The starting design was a nanobody of 122 residues, modelled against a nitrogenase-associated protein from Hyphomicrobiales, or possibly a single domain of it. It sat with its CDR3 loop and framework face against a partly helical patch of the target.

The target sequence: MANVIFYEKPGCASNARQKALLLASGHQVDARDLWREPWSAPSLRPFFGAKPVPEWFNAASPRVTSGEVNPDAVTPQAALVMMILDPGLIRRPLMRVGDHCESGFDPAAVRRWIGLAGAEAISDCCAMDAA

The starting nanobody: QVQLQESGGGLVQAGGSLRLSCAASGNTDNIYESGWYRQAPGKEREFVASISSDGTTNYADSVKGRFTISRDNAKNTVYLQMNSLKPEDTAVYYCAVVASDDGDEDNLTPYWGQGTQVTVSS

The predicted pose of the binder on its target:
């Protein structure tokens, strides 16, 4: 069981499903609005870790899909500058447990990190409901 | 610490032009990026244009060819020249900078202005 600070786009269906998976896995979720966090370069940088810069970006952002921002050509500092002014460029969610930070939601990685309920847990819930 | 003041907003007819100004004061020696963002009622704030310390400019696709960002370093002022204005350009326009308070390029912090209203009538 972990206390997960979860930076999201409020109302986003994908972020809501990810939070539901964390809650179903026995974790506590402290959801925060990604756009209301007073990001700075030092506060944002830890979420990206050793990932290459293109993996920091929300590929669905209109600025990325239009080609105005090319993640393959952006330096780490330029990426942080863009993202602290435009959180829509940040790959969501950003998650923190204690001093450990992650960006994006990969179920296999989250399972290894803090644990995540699988299909067996869902099946148990359905069996209980069928009574 | 950086303080920003926007000016130049107002009411203009479609097809018209406006020039927005953003005057920076305070600790302006370490500004790394300056930009303009806008927010229409009921919508999220969106990127308009930016200019980096090396002079590189970027524009949102919706304003390319119509808007030009520029900077006067002697006045610590960033401008947005807006031509061929459309009703969909109506929004509150915000100036923003990214700066280092201590000169350490790893310690970059955003600062925002209060906004200036631009209204484009048809």
């Amino acid at each position: 069981m972990a206390n997960v600070i979860f930076y999201e786009k409020p109302g986003c269906a994908s972020n809501a499903r990810q939070k539901a998976l964390l809650l179903a896995s026995g974790h506590q979720v402290d959801a925060r609005d990604l756009w209301r966090e007073p990001w700075s370069a030092p506060s944002l940088r830890p979420f990206f870790g050793a990932k290459p810069v293109p993996e920091w970006f929300n590929a669905a952002s209109p600025r990325v899909t239009s080609g105005e921002v090319n993640p393959d050509a952006v330096t780490p500092q330029a990426a942080l500058v863009m993202m602290i002014l435009d959180p829509g460029l940040i790959r969501r969610p950003l998650m923190r447990v204690g001093d450990h930070c992650e960006s994006g939601f990969d179920p296999a990685a989250v399972r290894r990190w803090i644990g995540l309920a699988g299909a067996e847990a869902i099946s148990d819930c359905c069996a209980m409901d069928a009574a | 610490q950086v303080q920003l003041q926007e000016s130049g907003g107002g009411l203009v007819q479609a097809g018209g032009s406006l020039r927005l100004s953003c005057a920076a004061s305070g600790n302006t020696d370490n500004i790394y990026e300056s930009g303009w963002y806008r927010q229409a009622p009921g919508k999220e704030r969106e990127f308009v244009a930016s200019i980096s310390s090396d002079g590189t400019t970027n524009y949102a696709d919706s304003v390319k060819g119509r808007f030009t960002i520029s900077r006067d370093n002697a006045k610590n002022t960033v401008y947005l020249q807006m031509n061929s204005l459309k009703p969909e350009d109506t929004a509150v326009y915000y100036c923003a900078v990214v700066a280092s308070d201590d000169g350490d390029e790893d310690n970059l912090t955003p600062y925002w202005g209060q906004g200036t209203q631009v209204t484009v009538s048809s």

Numbering runs sequentially along each chain, rather than by an antibody scheme. All the structures and binding effects here were computed, and would need experiments to confirm them.

At the centre lay the target's hydrophobic Val81, Ile84 and Leu85. The binder's Val98 rested on all three, its Glu33 on Val81, and its Tyr37, Ala96 and Trp112 on Leu85. In CDR3, Leu108 made a backbone-to-backbone hydrogen bond with the target's Ala41, and the backbone of Glu105 bonded to the target's Gln77. In the framework, Phe47 lay against the target's Arg63 and Glu68, and Glu44 formed a salt bridge with its Lys9. This design was the first baseline, meaning the best so far, on which each candidate was built and against which it was judged.

N58S, in CDR2, was likely to be beneficial for binding relative to that baseline. The binder's Asn58 had only grazed the target's Glu68, whereas serine made a hydrogen bond to it, perhaps because the shorter side chain placed its hydroxyl well for the carboxylate. Elsewhere, the binder's Tyr32 and Glu105 gained contacts with the target's Gln77, and its Leu108 settled against Ala41. The change was kept.

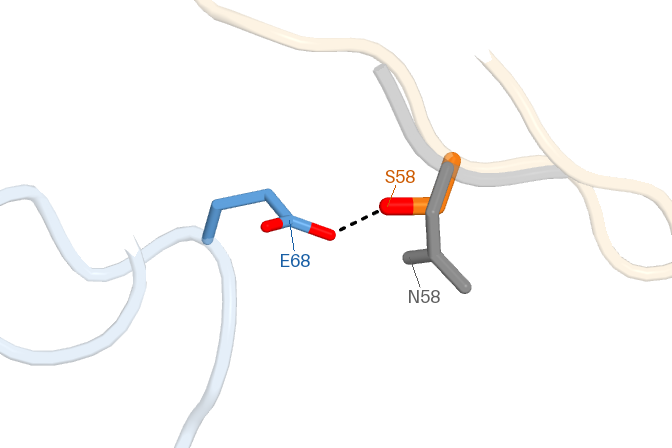
N58S beside the target's Glu68, with the old side chain in gray, the new one in orange and target residues in blue. Throughout, dashed lines are the polar contacts of just the one model drawn; the description keeps to bonds found in a majority of the models.

If V98A/T109S was made, both changes in CDR3, binding was predicted to be better. Ala98 kept only Leu85 of the target's hydrophobic trio, while Ser109, like threonine before it, just brushed the target's Ser40 and Ile84. The binder's Glu33 reached Leu85, although its Ala96 lost that contact, and the recent gains at Glu105 and Leu108 disappeared. Smaller side chains may have let the loop sit more comfortably, but this candidate alone could not apportion the credit. Both changes entered the baseline.

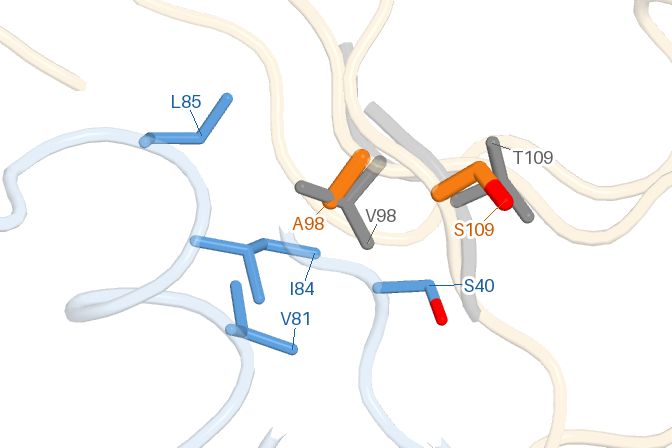
V98A/T109S with the target's Ser40, Val81, Ile84 and Leu85.

Let's talk about Y59R. It left predicted binding about where it was. Tyrosine and arginine at this CDR2 position both had only a glancing contact with the target's Glu68, so the new positive charge found no salt bridge despite the acid nearby. The baseline kept Tyr59.

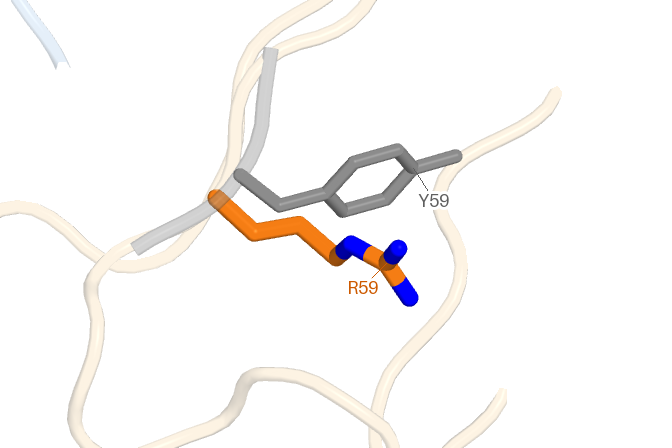
Y59R, with no target residue close enough to be drawn.

L108Q was likely to be strongly detrimental to binding. The binder's Leu108 had held the backbone hydrogen bond to the target's Ala41, but glutamine made no lasting contact, and the pose shifted. The binder also lost its Glu44 salt bridge to Lys9, its Phe47 contact with Glu68 and its Glu105 backbone bond to Gln77. A long polar side chain apparently suited this spot poorly, even though the bond at stake belonged to the main chain. The change was dropped.

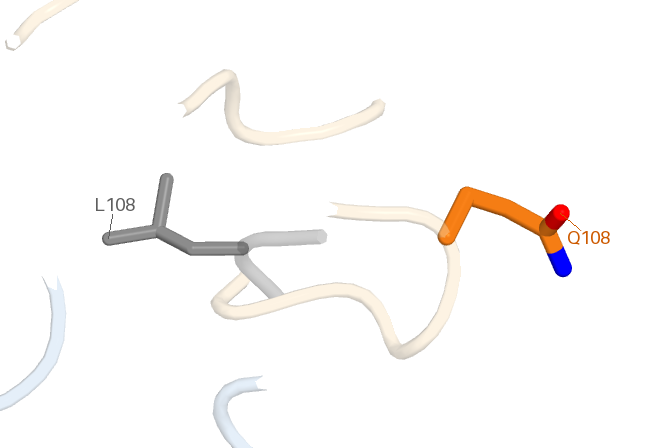
L108Q, with the old binder laid onto the new pose and no target residue close enough to be drawn.

With P110R, binding was expected to be much poorer. Pro110, in CDR3, had rested on the target's Ile84, and with arginine there the binder could not be placed reliably, leaving no new contacts to interpret. Proline restrains a backbone and offers a compact nonpolar surface, and a flexible, charged residue plausibly sacrificed both. Proline stayed.

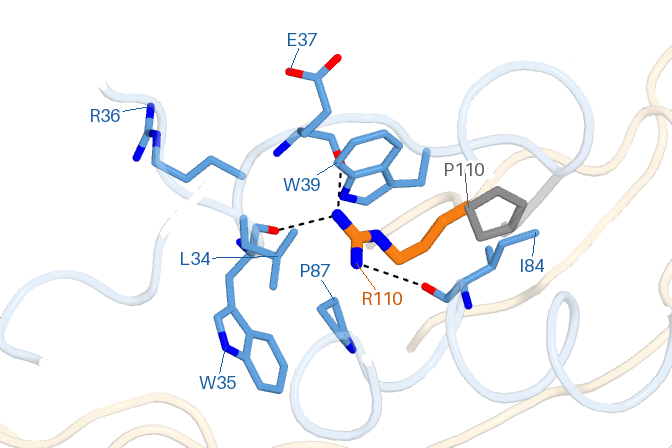
P110R with the target's Leu34, Trp35, Arg36, Glu37, Trp39, Ile84 and Pro87.

Now consider A98T. It hurt predicted binding badly. Threonine touched the target's Val81 and Ile84 in place of Leu85, while the binder's Glu33 came off Leu85 and its Pro110 came off Ile84. A branched side chain may have crowded the centre of the interface, with its hydroxyl a poor match for such oily neighbours. Ala98 remained.

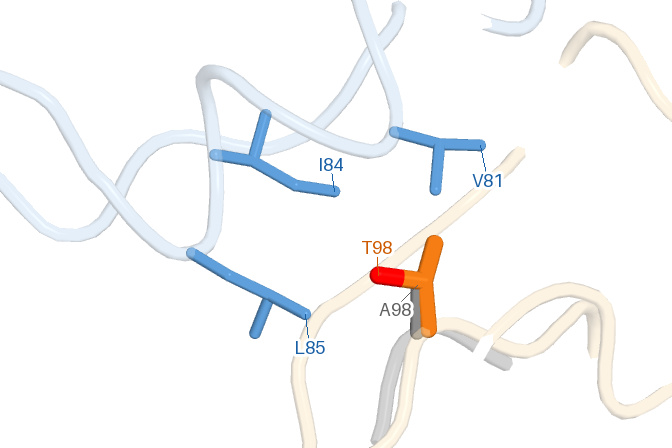
A98T with the target's Val81, Ile84 and Leu85.

L108A was likely to be beneficial relative to the baseline. Alanine preserved the backbone hydrogen bond to the target's Ala41, so that bond did not need leucine's bulk. Around the target's Glu68, the binder gained a backbone hydrogen bond from Tyr59, along with packing and a salt bridge from Lys64. It gave up the same Glu44, Phe47 and Glu105 contacts as with glutamine, which suggested that those were dispensable. The small side chain may have let the binder settle differently while staying anchored. This became the baseline, and in its model Ala98 touched the whole hydrophobic trio of the target.

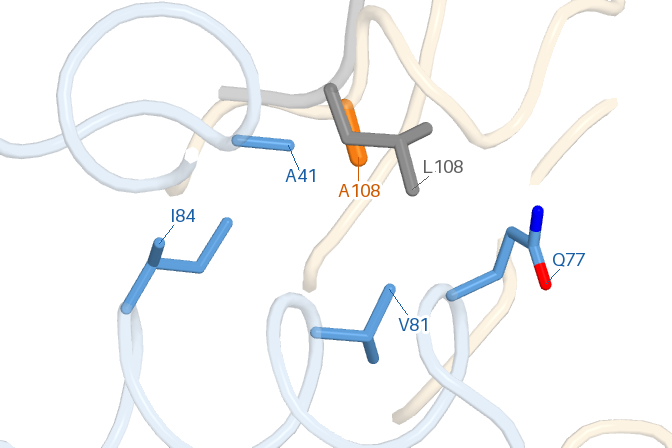
L108A with the target's Ala41, Gln77, Val81 and Ile84.

If S58N/S109W was made, predicted binding was comparable. Asn58 leaned on the target's Glu68 instead of hydrogen bonding to it, and Trp109 lay against the target's Ser40. The binder's Tyr59 and Lys64 let go of Glu68, while its Phe47 returned there, its Glu44 to Lys9 and its Pro110 to Ile84. One set of contacts seemed to substitute for another, and neither change was kept.

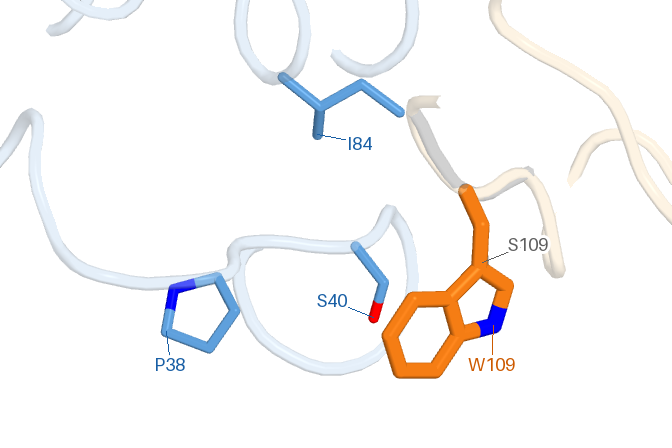
S109W with the target's Pro38, Ser40 and Ile84.

Let's turn to A98V. It weakened binding sharply in the prediction. Valine touched the target's Val81, Ile84 and Leu85 just as alanine did, and the binder's Pro110 gained Ile84, so the contacts did not explain the drop. Together with threonine, though, it suggested that there was little room for a branched side chain here. It also supported a role for V98A in the earlier double change, albeit in a different background. The baseline kept alanine.

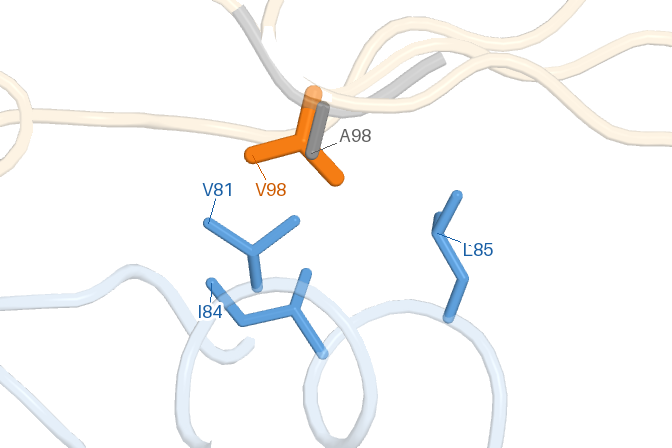
A98V with the target's Val81, Ile84 and Leu85.

A96M, at the base of CDR3, was likely to be very detrimental to binding. Ala96 had only skimmed the target's Leu85, and methionine left the model without a trustworthy placement. What looked like a gap to fill may have been too tight for a long side chain. The change was discarded.

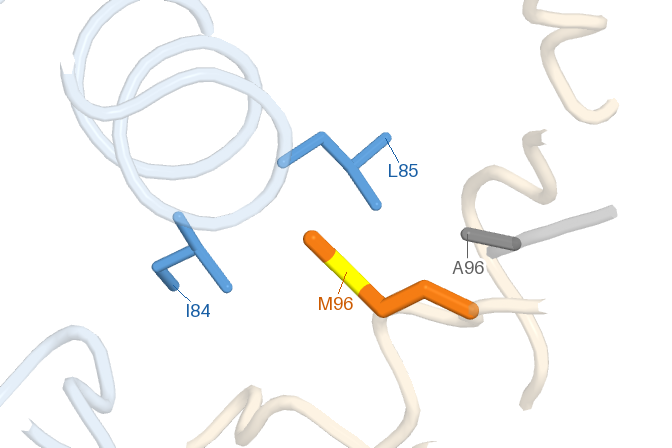
A96M with the target's Ile84 and Leu85.

With V97I, binding was expected to be much the same. Either residue made only marginal contact with the target's Leu85, so the extra carbon seemed to add little. The binder's Phe47 and Ser58 packed against the target's Glu68 as its Tyr59 and Lys64 withdrew, and its Pro110 met Ile84. Val97 was retained.

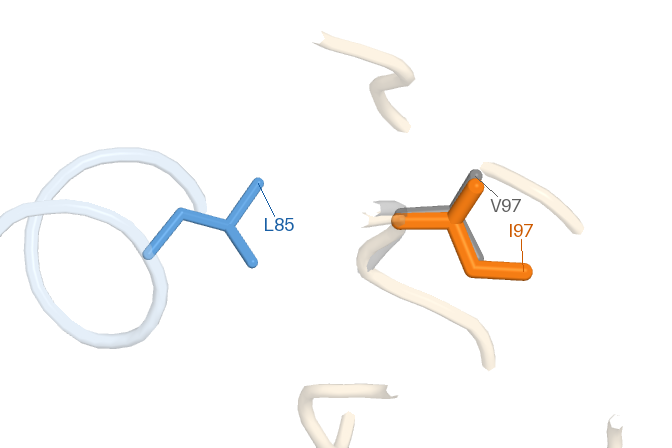
V97I with the target's Leu85.

Let's look at Y32K, in CDR1. It hurt predicted binding. Lysine still lay against the target's Val81, as tyrosine had, but the binder's Glu105 lost its own contact with that residue. A broad aromatic ring was probably a better cover for this hydrophobic spot than a flexible, charged chain. Tyr32 stayed.

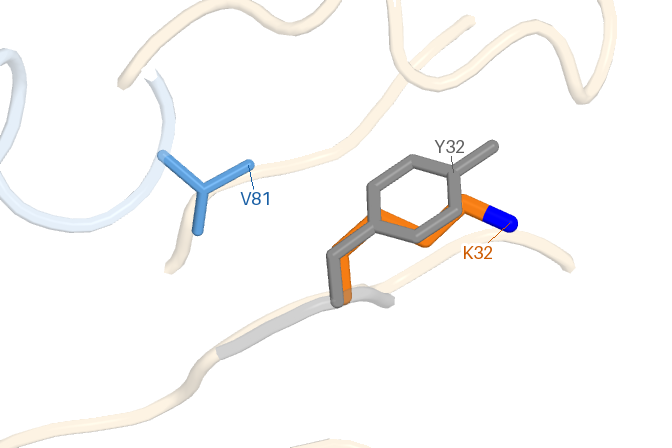
Y32K with the target's Val81.

S58N on its own was likely to be neutral for binding. The hydrogen bond to the target's Glu68 gave way to simple packing, and the surrounding contacts switched just as they had with S58N/S109W. Serine's early advantage therefore seemed to depend on the rest of the design, and the tryptophan in that pair had apparently contributed little. The baseline kept Ser58.

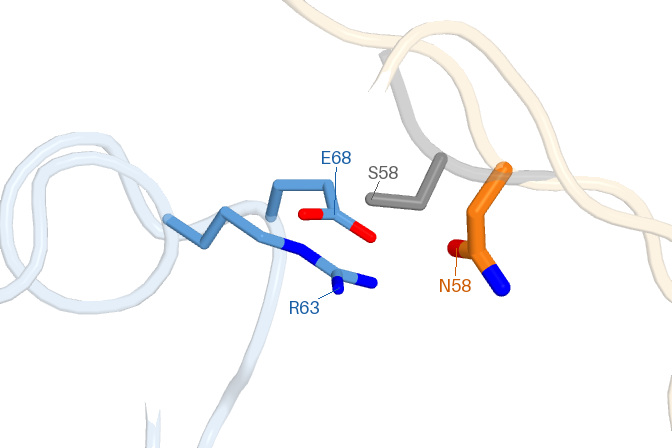
S58N with the target's Arg63 and Glu68.

If A96I was made, binding was predicted to be far poorer. Isoleucine did pack against the target's Leu85, but the binder's Ala98 lost its place there. The binder's Glu33 reached Met82 and its Tyr37 bonded to the Leu85 backbone, while its Glu44 came close to the target's Asp33, a pairing of like charges. As with methionine, added bulk seemed to disturb the fit, and Ala96 remained.

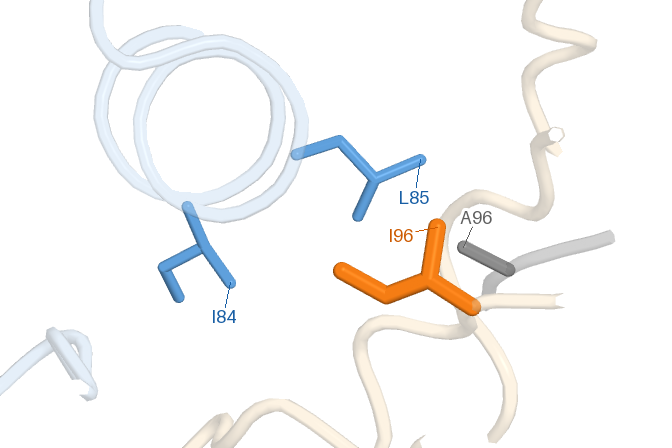
A96I with the target's Ile84 and Leu85.

Let's talk about S109Y. It made no real difference to predicted binding. Where serine had made little contact, tyrosine lay across the target's Ser40 and Pro42, and the binder's Pro110 gained Ile84. This position appeared open enough to accept a large ring without rewarding it, so Ser109 stayed.

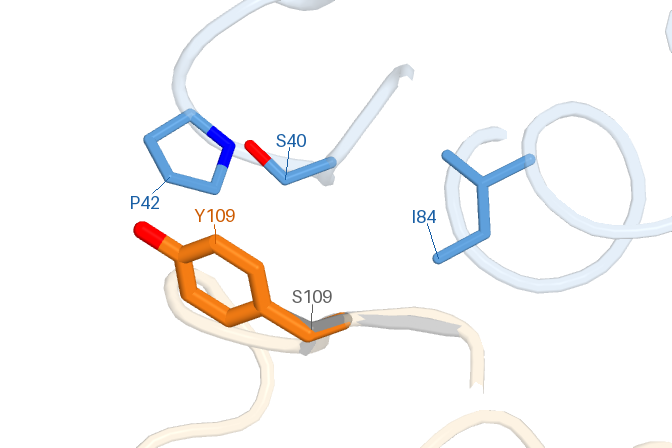
S109Y with the target's Ser40, Pro42 and Ile84.

T57I, in CDR2, was likely to be neutral relative to the baseline. Threonine and isoleucine alike were at the edge of contact with the target's Glu68, so trading a hydroxyl for hydrocarbon presumably mattered little. The change was not adopted.

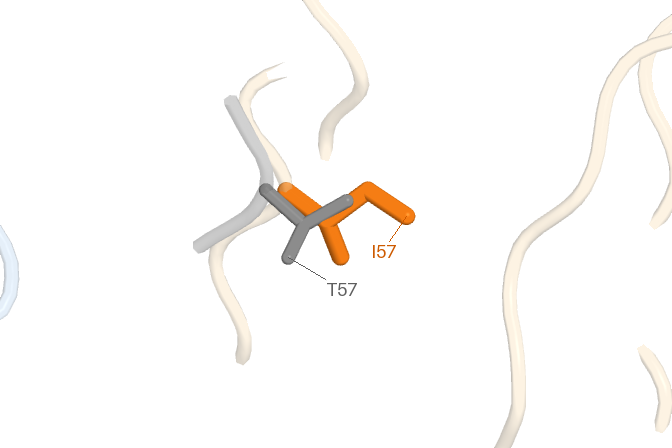
T57I, with no target residue close enough to be drawn.

The best design overall was thus N58S/V98A/L108A/T109S, with a confidently modelled interface and predicted binding far better than at the start. Every retained change had made a side chain smaller.

Its sequence: QVQLQESGGGLVQAGGSLRLSCAASGNTDNIYESGWYRQAPGKEREFVASISSDGTTSYADSVKGRFTISRDNAKNTVYLQMNSLKPEDTAVYYCAVAASDDGDEDNASPYWGQGTQVTVSS

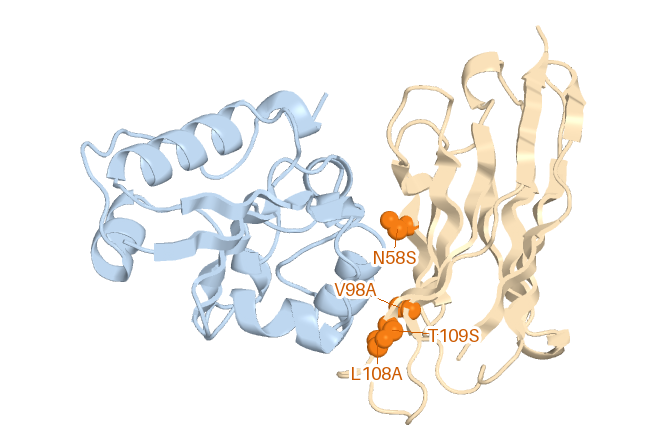
The whole final complex, with the target in pale blue, the binder in pale orange and the side chains that differ from the start as orange spheres.

So what did this target want? The predictions favored a close fit over its Val81, Ile84 and Leu85, with alanine at binder positions 96 and 98, surrounded by Tyr32, Glu33, Tyr37 and Trp112. They favored a small residue at 108, whose backbone bonded to the target's Ala41, and proline at 110, which finally rested on its Trp39. At the edges, the binder's Glu105 and Asp106 met the target's Gln77, and its Phe47 met Arg63. The target's Glu68 accepted hydrogen bonds from Ser58 and the Tyr59 backbone and a salt bridge from Lys64, though other arrangements there did about as well. Binder positions 57, 59, 97 and 109 tolerated what was tried. The things to avoid, by these predictions, were extra bulk at 96 or 98, even when hydrophobic, and long polar or charged side chains at 32, 108 and 110.